# Reading a nanobody interface on an AlpA family regulator

The surface this nanobody covers is a largely hydrophobic patch of helices and loops, edged with charged side chains. It belongs to an AlpA family transcriptional regulator from Rhodobacterales, and the sequence may be just one domain of that protein.

Target: MARQKEKLAVTEREAAAMLSLPCGEFARLVSTGALPRPVTIGRKHKRWTVEALRAVLTGALIEEDEFEP

Starting nanobody: QVQLVESGGGLVQPGGSLRLSCAASGFTPRIGAYAWFRQAPGKEREGVSWLLINRRLITYVDSVKDRFTISRHNANNTVYLQMNMLKPEDTAIYYCAALTVDDTEETFIPYMYWGQGTQVTVSS

All structures and binding outcomes here come from computation, not experiment. Numbering is sequential along each chain, with no antibody scheme applied. Swaps are always in the binder, and each mutant is built on and compared with the current lead, initially the starting nanobody.

## CDR1 and CDR3 at the rim

Q: Binder R30 rests against target T58 and hydrogen-bonds to its backbone, while G32 grazes target L57. What does R30→P + G32→A do in CDR1?

A: The pair is predicted to impair binding, and no reliable pose emerges. Proline cannot donate the hydrogen bond, and both swaps restrict the backbone, so either could be responsible.

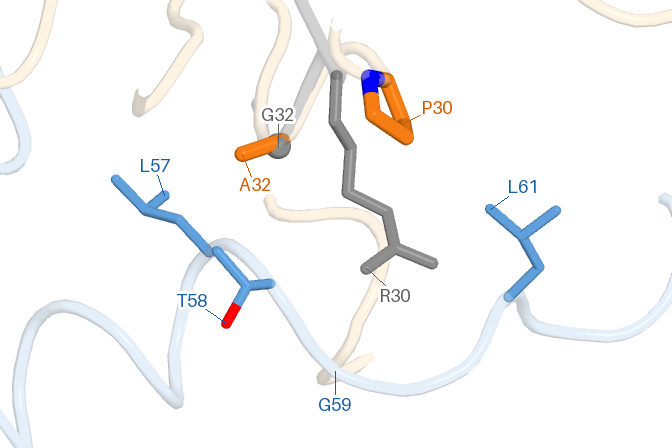
R30→P + G32→A overlaid on the earlier pose near target L57 and T58, with old side chains gray, new ones orange and target residues blue. Only one of the repeated predictions is pictured each time, with dashes for its possible hydrogen bonds; the text counts only contacts that most of the models share.

Q: In CDR3, T107 only brushes target E6 and R54. How does T107→F fare?

A: It is expected to reduce affinity, and its placement is uncertain. An aromatic ring may be a poor match for this charged edge.

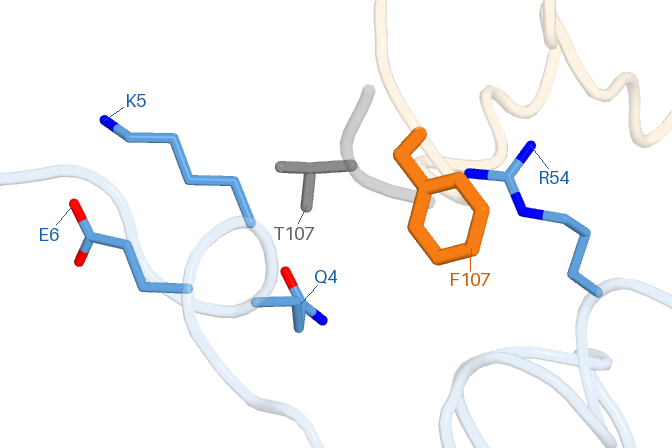
T107→F overlaid on the earlier pose near target E6 and R54.

Q: G32 makes only glancing contact with target L57. What follows from G32→E alone?

A: This is a predicted loss, without a dependable pose. Glutamate may bring unwelcome bulk and charge beside a leucine, or the loop may need glycine's flexibility.

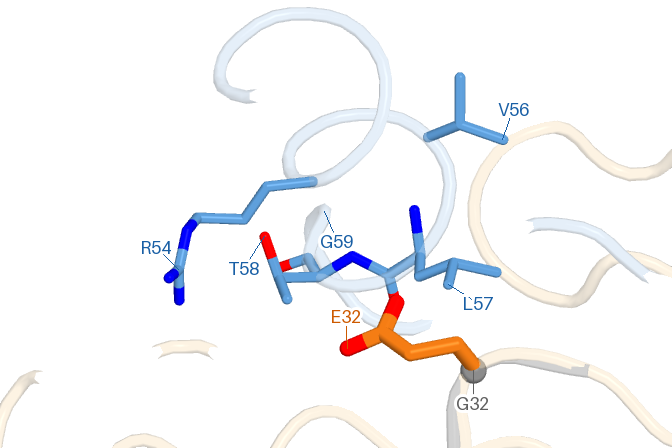
G32→E overlaid on the earlier pose near target L57 and T58.

## CDR2 and CDR3 across the hydrophobic patch

Q: Binder L52 in CDR2 lies against target V56, and F108 in CDR3 covers target M18, V50, L53, R54 and L57. What about L52→I + F108→L?

A: The pair is expected to enhance affinity and becomes the current lead. I52 keeps the V56 contact, while L108 meets target K5 and forms a backbone hydrogen bond with R54. Elsewhere, binder D102 also bonds to R54, T59 settles against target E25, and D62 no longer sits near that like-charged glutamate. These adjustments may outweigh the lost aromatic packing, but neither swap can be credited alone.

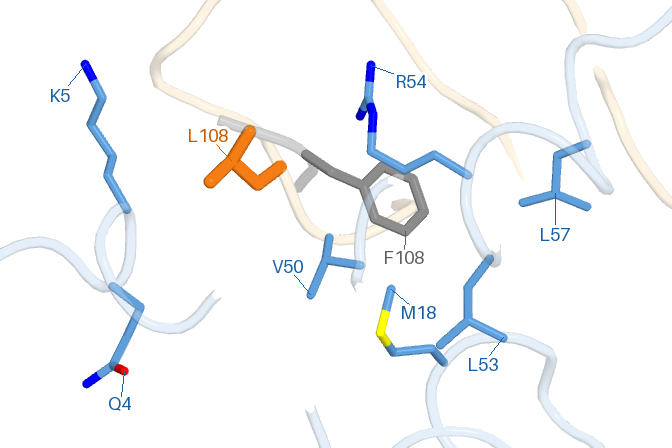
F108→L near target K5, M18, V50 and R54.

Q: I52 touches target V56, and T59 hydrogen-bonds to target E25 and R28. What happens with I52→V + T59→R?

A: The mutant is expected to be a much weaker binder, with no trustworthy pose. Valine offers less hydrophobic surface, and arginine, although complementary to E25, could repel R28.

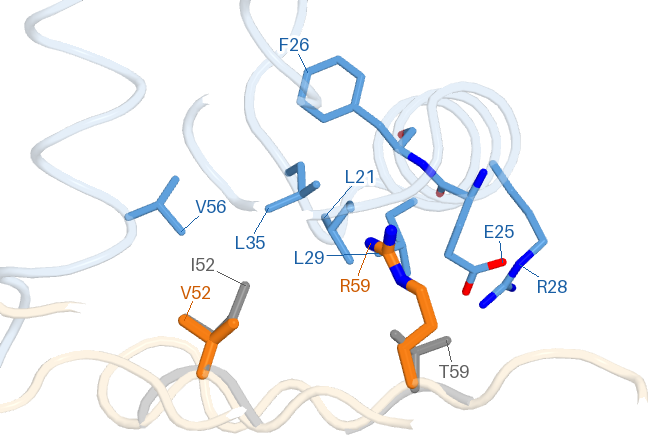
I52→V + T59→R overlaid on the earlier pose near target E25, R28 and V56.

Q: In the current lead, T107 has a backbone hydrogen bond with target R54. How does T107→F do in this setting?

A: A large loss is predicted, and the complex cannot be modelled with confidence. Phenylalanine has the same backbone groups, so its bulk may be disturbing the loop's position.

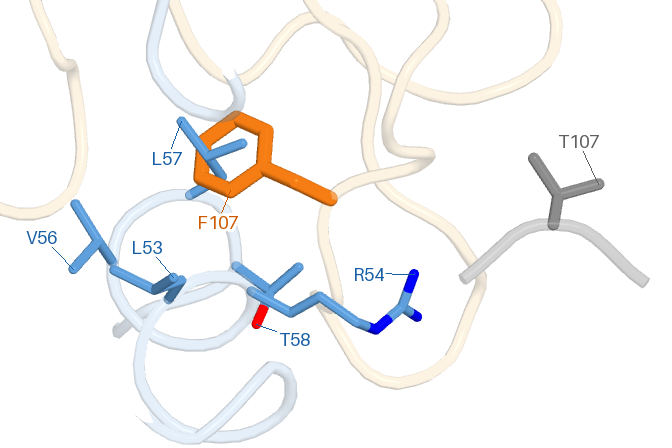
T107→F overlaid on the earlier pose near target R54 and L57.

Q: P110 sits against target M18 and L57. What is the effect of P110→I?

A: It is predicted to be deleterious. I110 keeps both contacts and L108 gains packing with target V50 and R54, but D102 loses its backbone hydrogen bond to R54. Proline may help by holding CDR3 in shape.

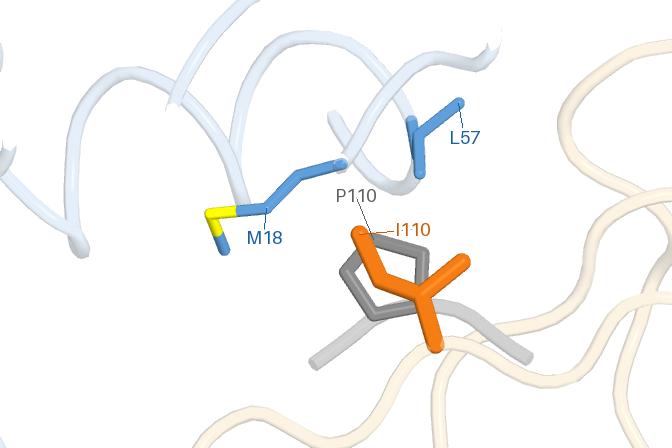
P110→I beside target M18 and L57.

## The CDR2 hairpin

Q: Binder N54 lies against target T58 and G59, and binder L57 nestles among target L29, A34 and L35. What comes of N54→D + L57→Q?

A: The pair is predicted to impair binding severely, leaving no convincing pose. A polar amide probably suits that hydrophobic cluster poorly, though the new charge at binder position 54 may contribute.

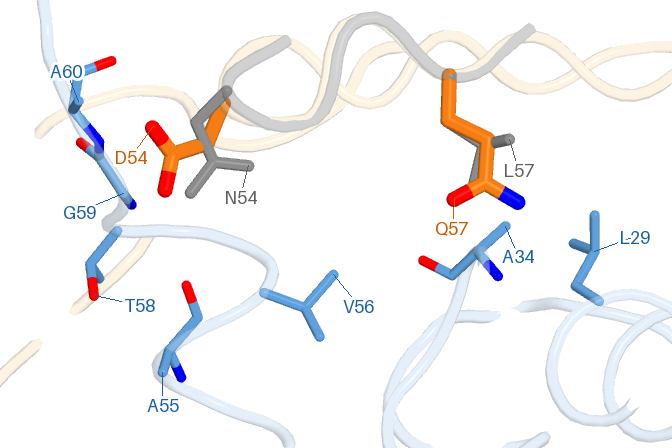
N54→D + L57→Q overlaid on the earlier pose near target L29, A34, T58 and G59.

Q: Binder L51 has no consistent contact with the target. How does L51→M turn out?

A: It is expected to reduce affinity sharply, and the binding mode is unresolved. The contacts do not explain this; perhaps L51 supports CDR2 from inside the nanobody.

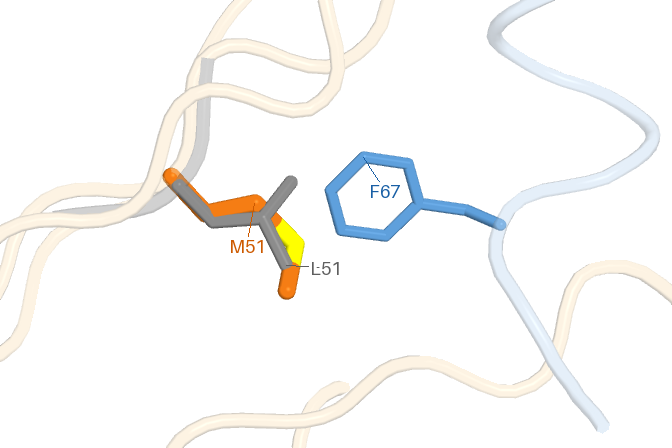
L51→M overlaid on the earlier pose, with target F67.

Q: Binder N54 contacts target T58 and G59. What does N54→A do alone?

A: This is a predicted gain, and the mutant becomes the current lead. The pose shifts, leaving A54 in light contact with target V56, L57, T58 and G59. Removing the amide may let CDR2 settle more comfortably against this stretch.

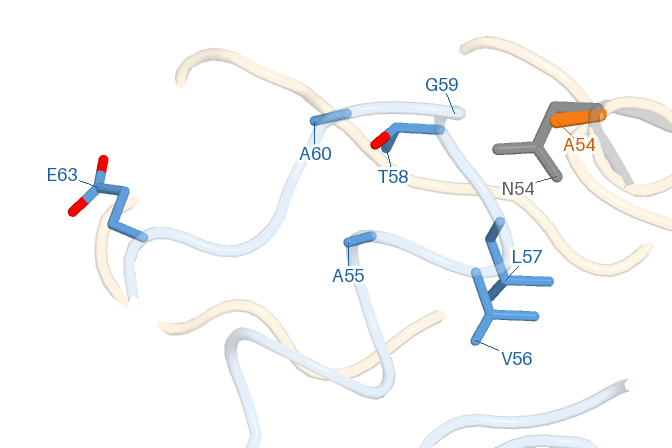
N54→A beside target V56, L57, T58 and G59.

## CDR3 and the flanking CDR2 contacts

Q: L99 rests on target L19 and L57, while L108 now just skims target V50 and R54. What results from L99→G + L108→D?

A: The pair is predicted to be strongly deleterious, and no credible pose is found. Glycine removes a side chain from the hydrophobic patch and aspartate brings charge to its edge; either could do harm.

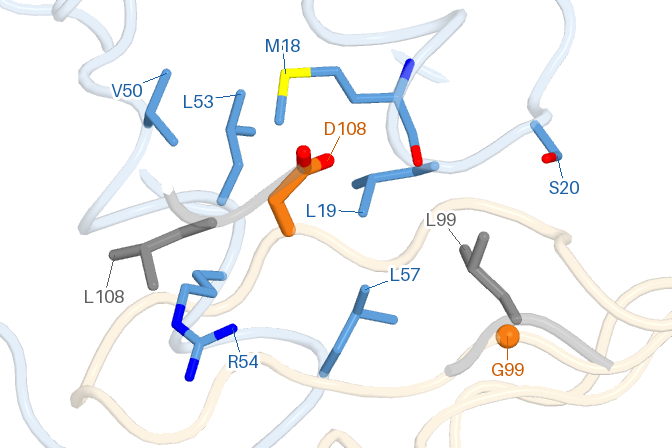
L99→G + L108→D overlaid on the earlier pose near target L19, V50, R54 and L57.

Q: T107 now grazes target Q4, and M112 lightly touches target S20. How does T107→E + M112→S compare?

A: It is expected to be a weaker binder. E107 forms a backbone hydrogen bond with target R54, while S112 has no lasting target contact. The new bond apparently does not offset the cost of one or both swaps.

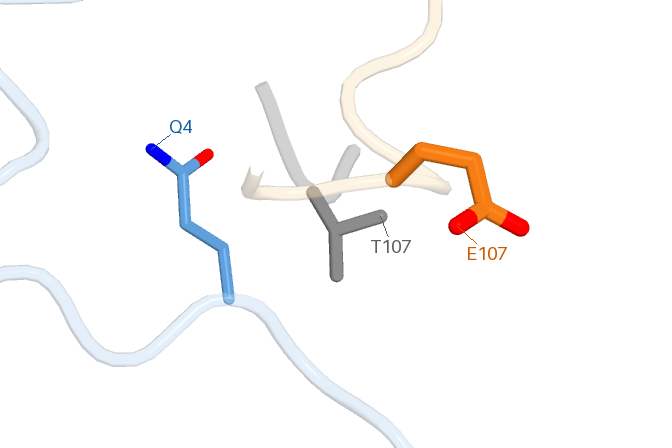
T107→E near target Q4.

Q: Binder R55 hydrogen-bonds to the backbone of target A34 and leans on V56, while L108 skims target V50 and R54. What about R55→L + L108→V?

A: A steep drop in affinity is predicted, with the pose in doubt. Leucine cannot replace arginine's side-chain hydrogen bond, a plausible cause, although the shorter, branched valine may also matter.

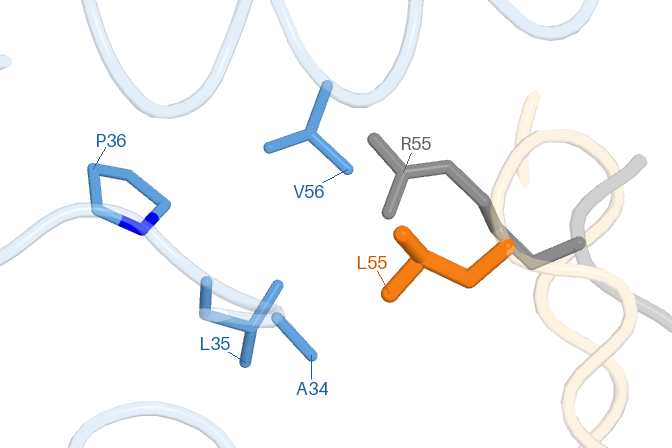
R55→L near target A34, L35, P36 and V56.

Q: Binder L57 fits among target L29, A34 and L35, whereas E106 makes no regular target contact. What does L57→F + E106→Y bring?

A: The pair is predicted to impair binding greatly and yields no reliable pose. Phenylalanine may be too large for the leucine's site, but an effect of tyrosine on CDR3 cannot be excluded.

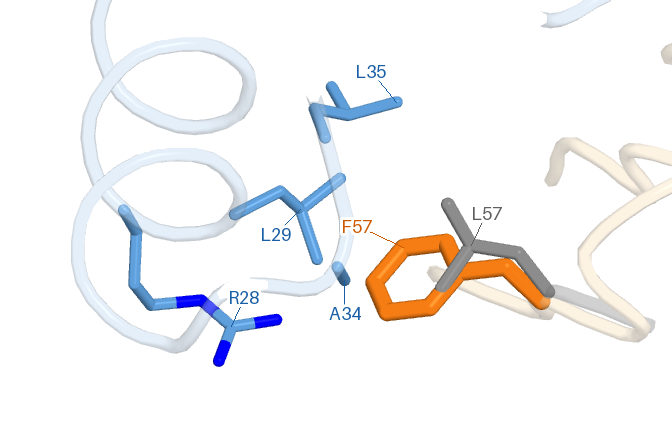
L57→F overlaid on the earlier pose near target L29, A34 and L35.

Q: L108 lies at the fringe of target V50 and R54, and P110 contacts target M18 and L57. How does L108→E + P110→D fare?

A: The result is a large predicted loss, without a settled pose. Although target R54 is nearby, acidic groups are probably costly against this mostly nonpolar surface, and the loop also gives up proline's rigidity.

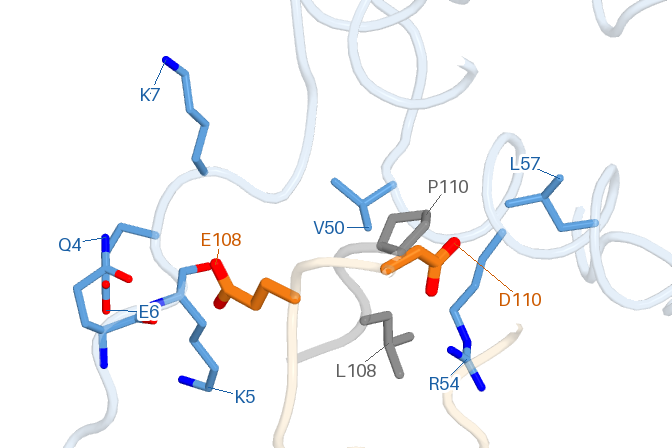
L108→E + P110→D overlaid on the earlier pose near target V50, R54 and L57.

Q: V101 sits against target L57 and T58. What is the effect of V101→T?

A: It is expected to reduce affinity markedly, and the modelled complex is uncertain. Threonine has nearly the same shape as valine, so the likely cost is a hydroxyl where a methyl group met the target.

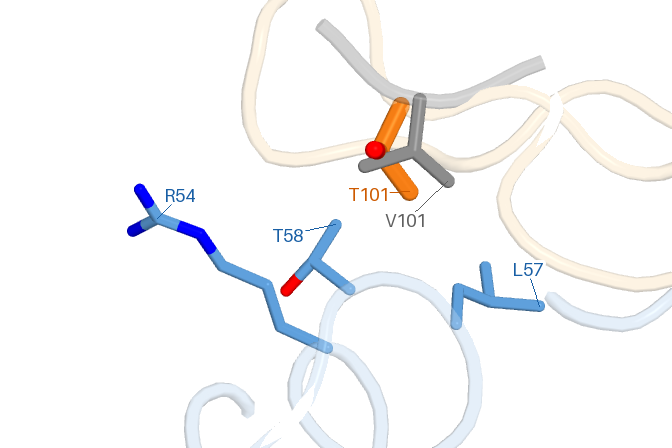
V101→T near target R54, L57 and T58.

## The leucine-lined surface and its border

Q: Binder I52 contacts target V56. What happens with I52→F?

A: The swap is predicted to improve binding, making this mutant the current lead. F52 retains V56 and reaches target L19, L21 and L57, while binder W50 gains a hydrogen bond to target S20. The ring appears to fill hydrophobic space that the aliphatic residues left open.

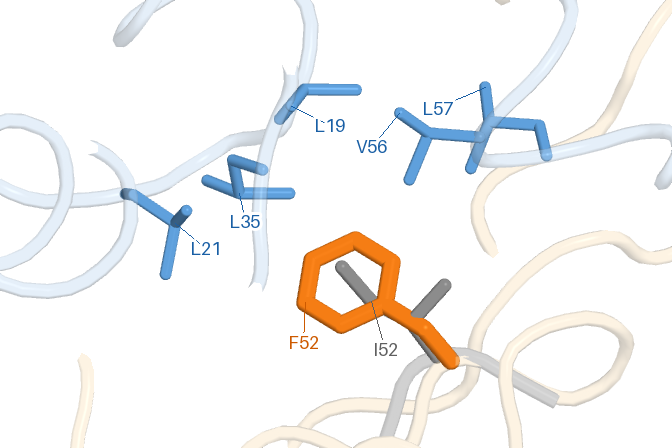
I52→F among target L19, L21, V56 and L57.

Q: Binder L57 still sits among target L29, A34 and L35. What follows from L57→G?

A: The mutant is expected to be a far weaker binder. The pose shifts, and G57 only grazes L29 and A34. Binder F52, R55 and Y60 pick up contacts, but the new W50 bond to S20, R55's packing with V56 and L108's backbone bond to R54 disappear. The leucine probably anchors CDR2.

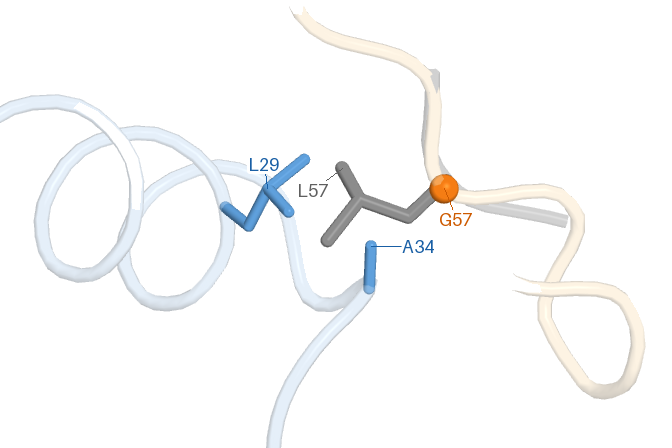
L57→G near target L29 and A34, with the old binder overlaid on the new pose.

Q: R30 rests against target T58, and L108 has a backbone hydrogen bond with target R54. What does R30→P + L108→F do?

A: The pair is predicted to be highly deleterious. P30 has no stable target contact, while F108 spreads over target M18, L19, V50, L53, R54 and L57. Broader packing does not guarantee a better prediction. Proline at position 30 also appeared in an earlier predicted loss, which makes it a suspect, but it is never tested alone.

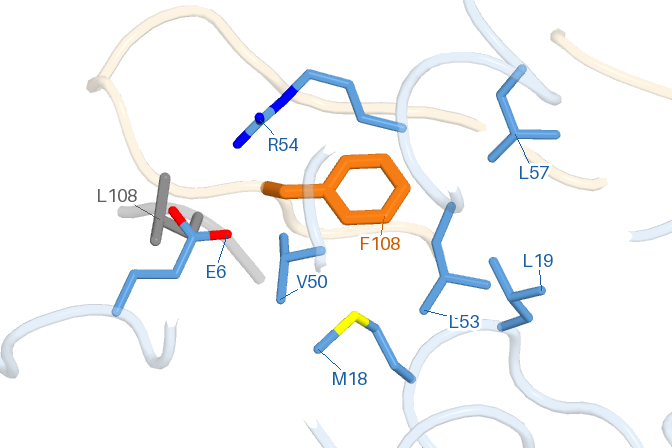
L108→F among target M18, L19, V50, L53, R54 and L57.

## What this target wants

The best design is the I52→F mutant, which differs from the start by L52→F + N54→A + F108→L. It is expected to be a much stronger binder than the starting nanobody, and its interface is modelled with confidence.

Final nanobody: QVQLVESGGGLVQPGGSLRLSCAASGFTPRIGAYAWFRQAPGKEREGVSWLFIARRLITYVDSVKDRFTISRHNANNTVYLQMNMLKPEDTAIYYCAALTVDDTEETLIPYMYWGQGTQVTVSS

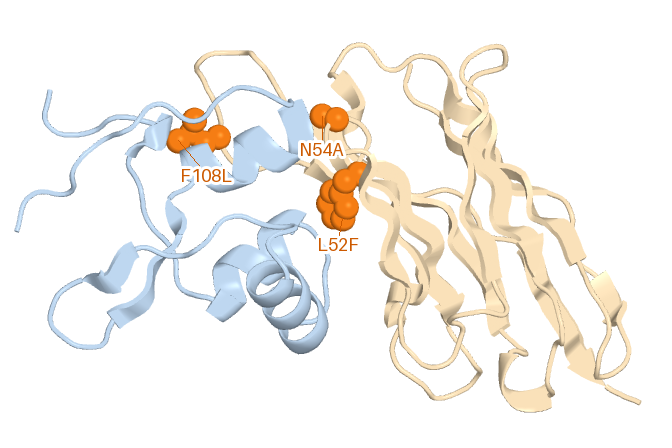
The whole final complex, with the target pale blue, the binder pale orange and side chains that differ from the start as orange spheres.

The predictions favor well-fitted hydrophobic side chains at the center. In CDR2, that means an aromatic F52 against target L19, L21, V56 and L57, leucine at binder position 57 against target L29, A34 and L35, and a small alanine at position 54. In CDR3, L99, V101 and P110 gather around target L57. Leucine is the favored choice at position 108, though all the evidence there comes from paired swaps.

Around this center, the favored design keeps hydrogen bonds from binder W50 to target S20, R55 to the target A34 backbone and T59 to target E25 and R28, plus a backbone bond between L108 and target R54. Binder R30 stays against target T58.

The predictions argue against polar or charged groups on the hydrophobic patch, stripping the side chain from binder L57, and putting a bulky ring at position 107. They also favor keeping G32, L51 and P110, which may shape the loops: even a conservative swap with no steady target contact can bring a large predicted loss.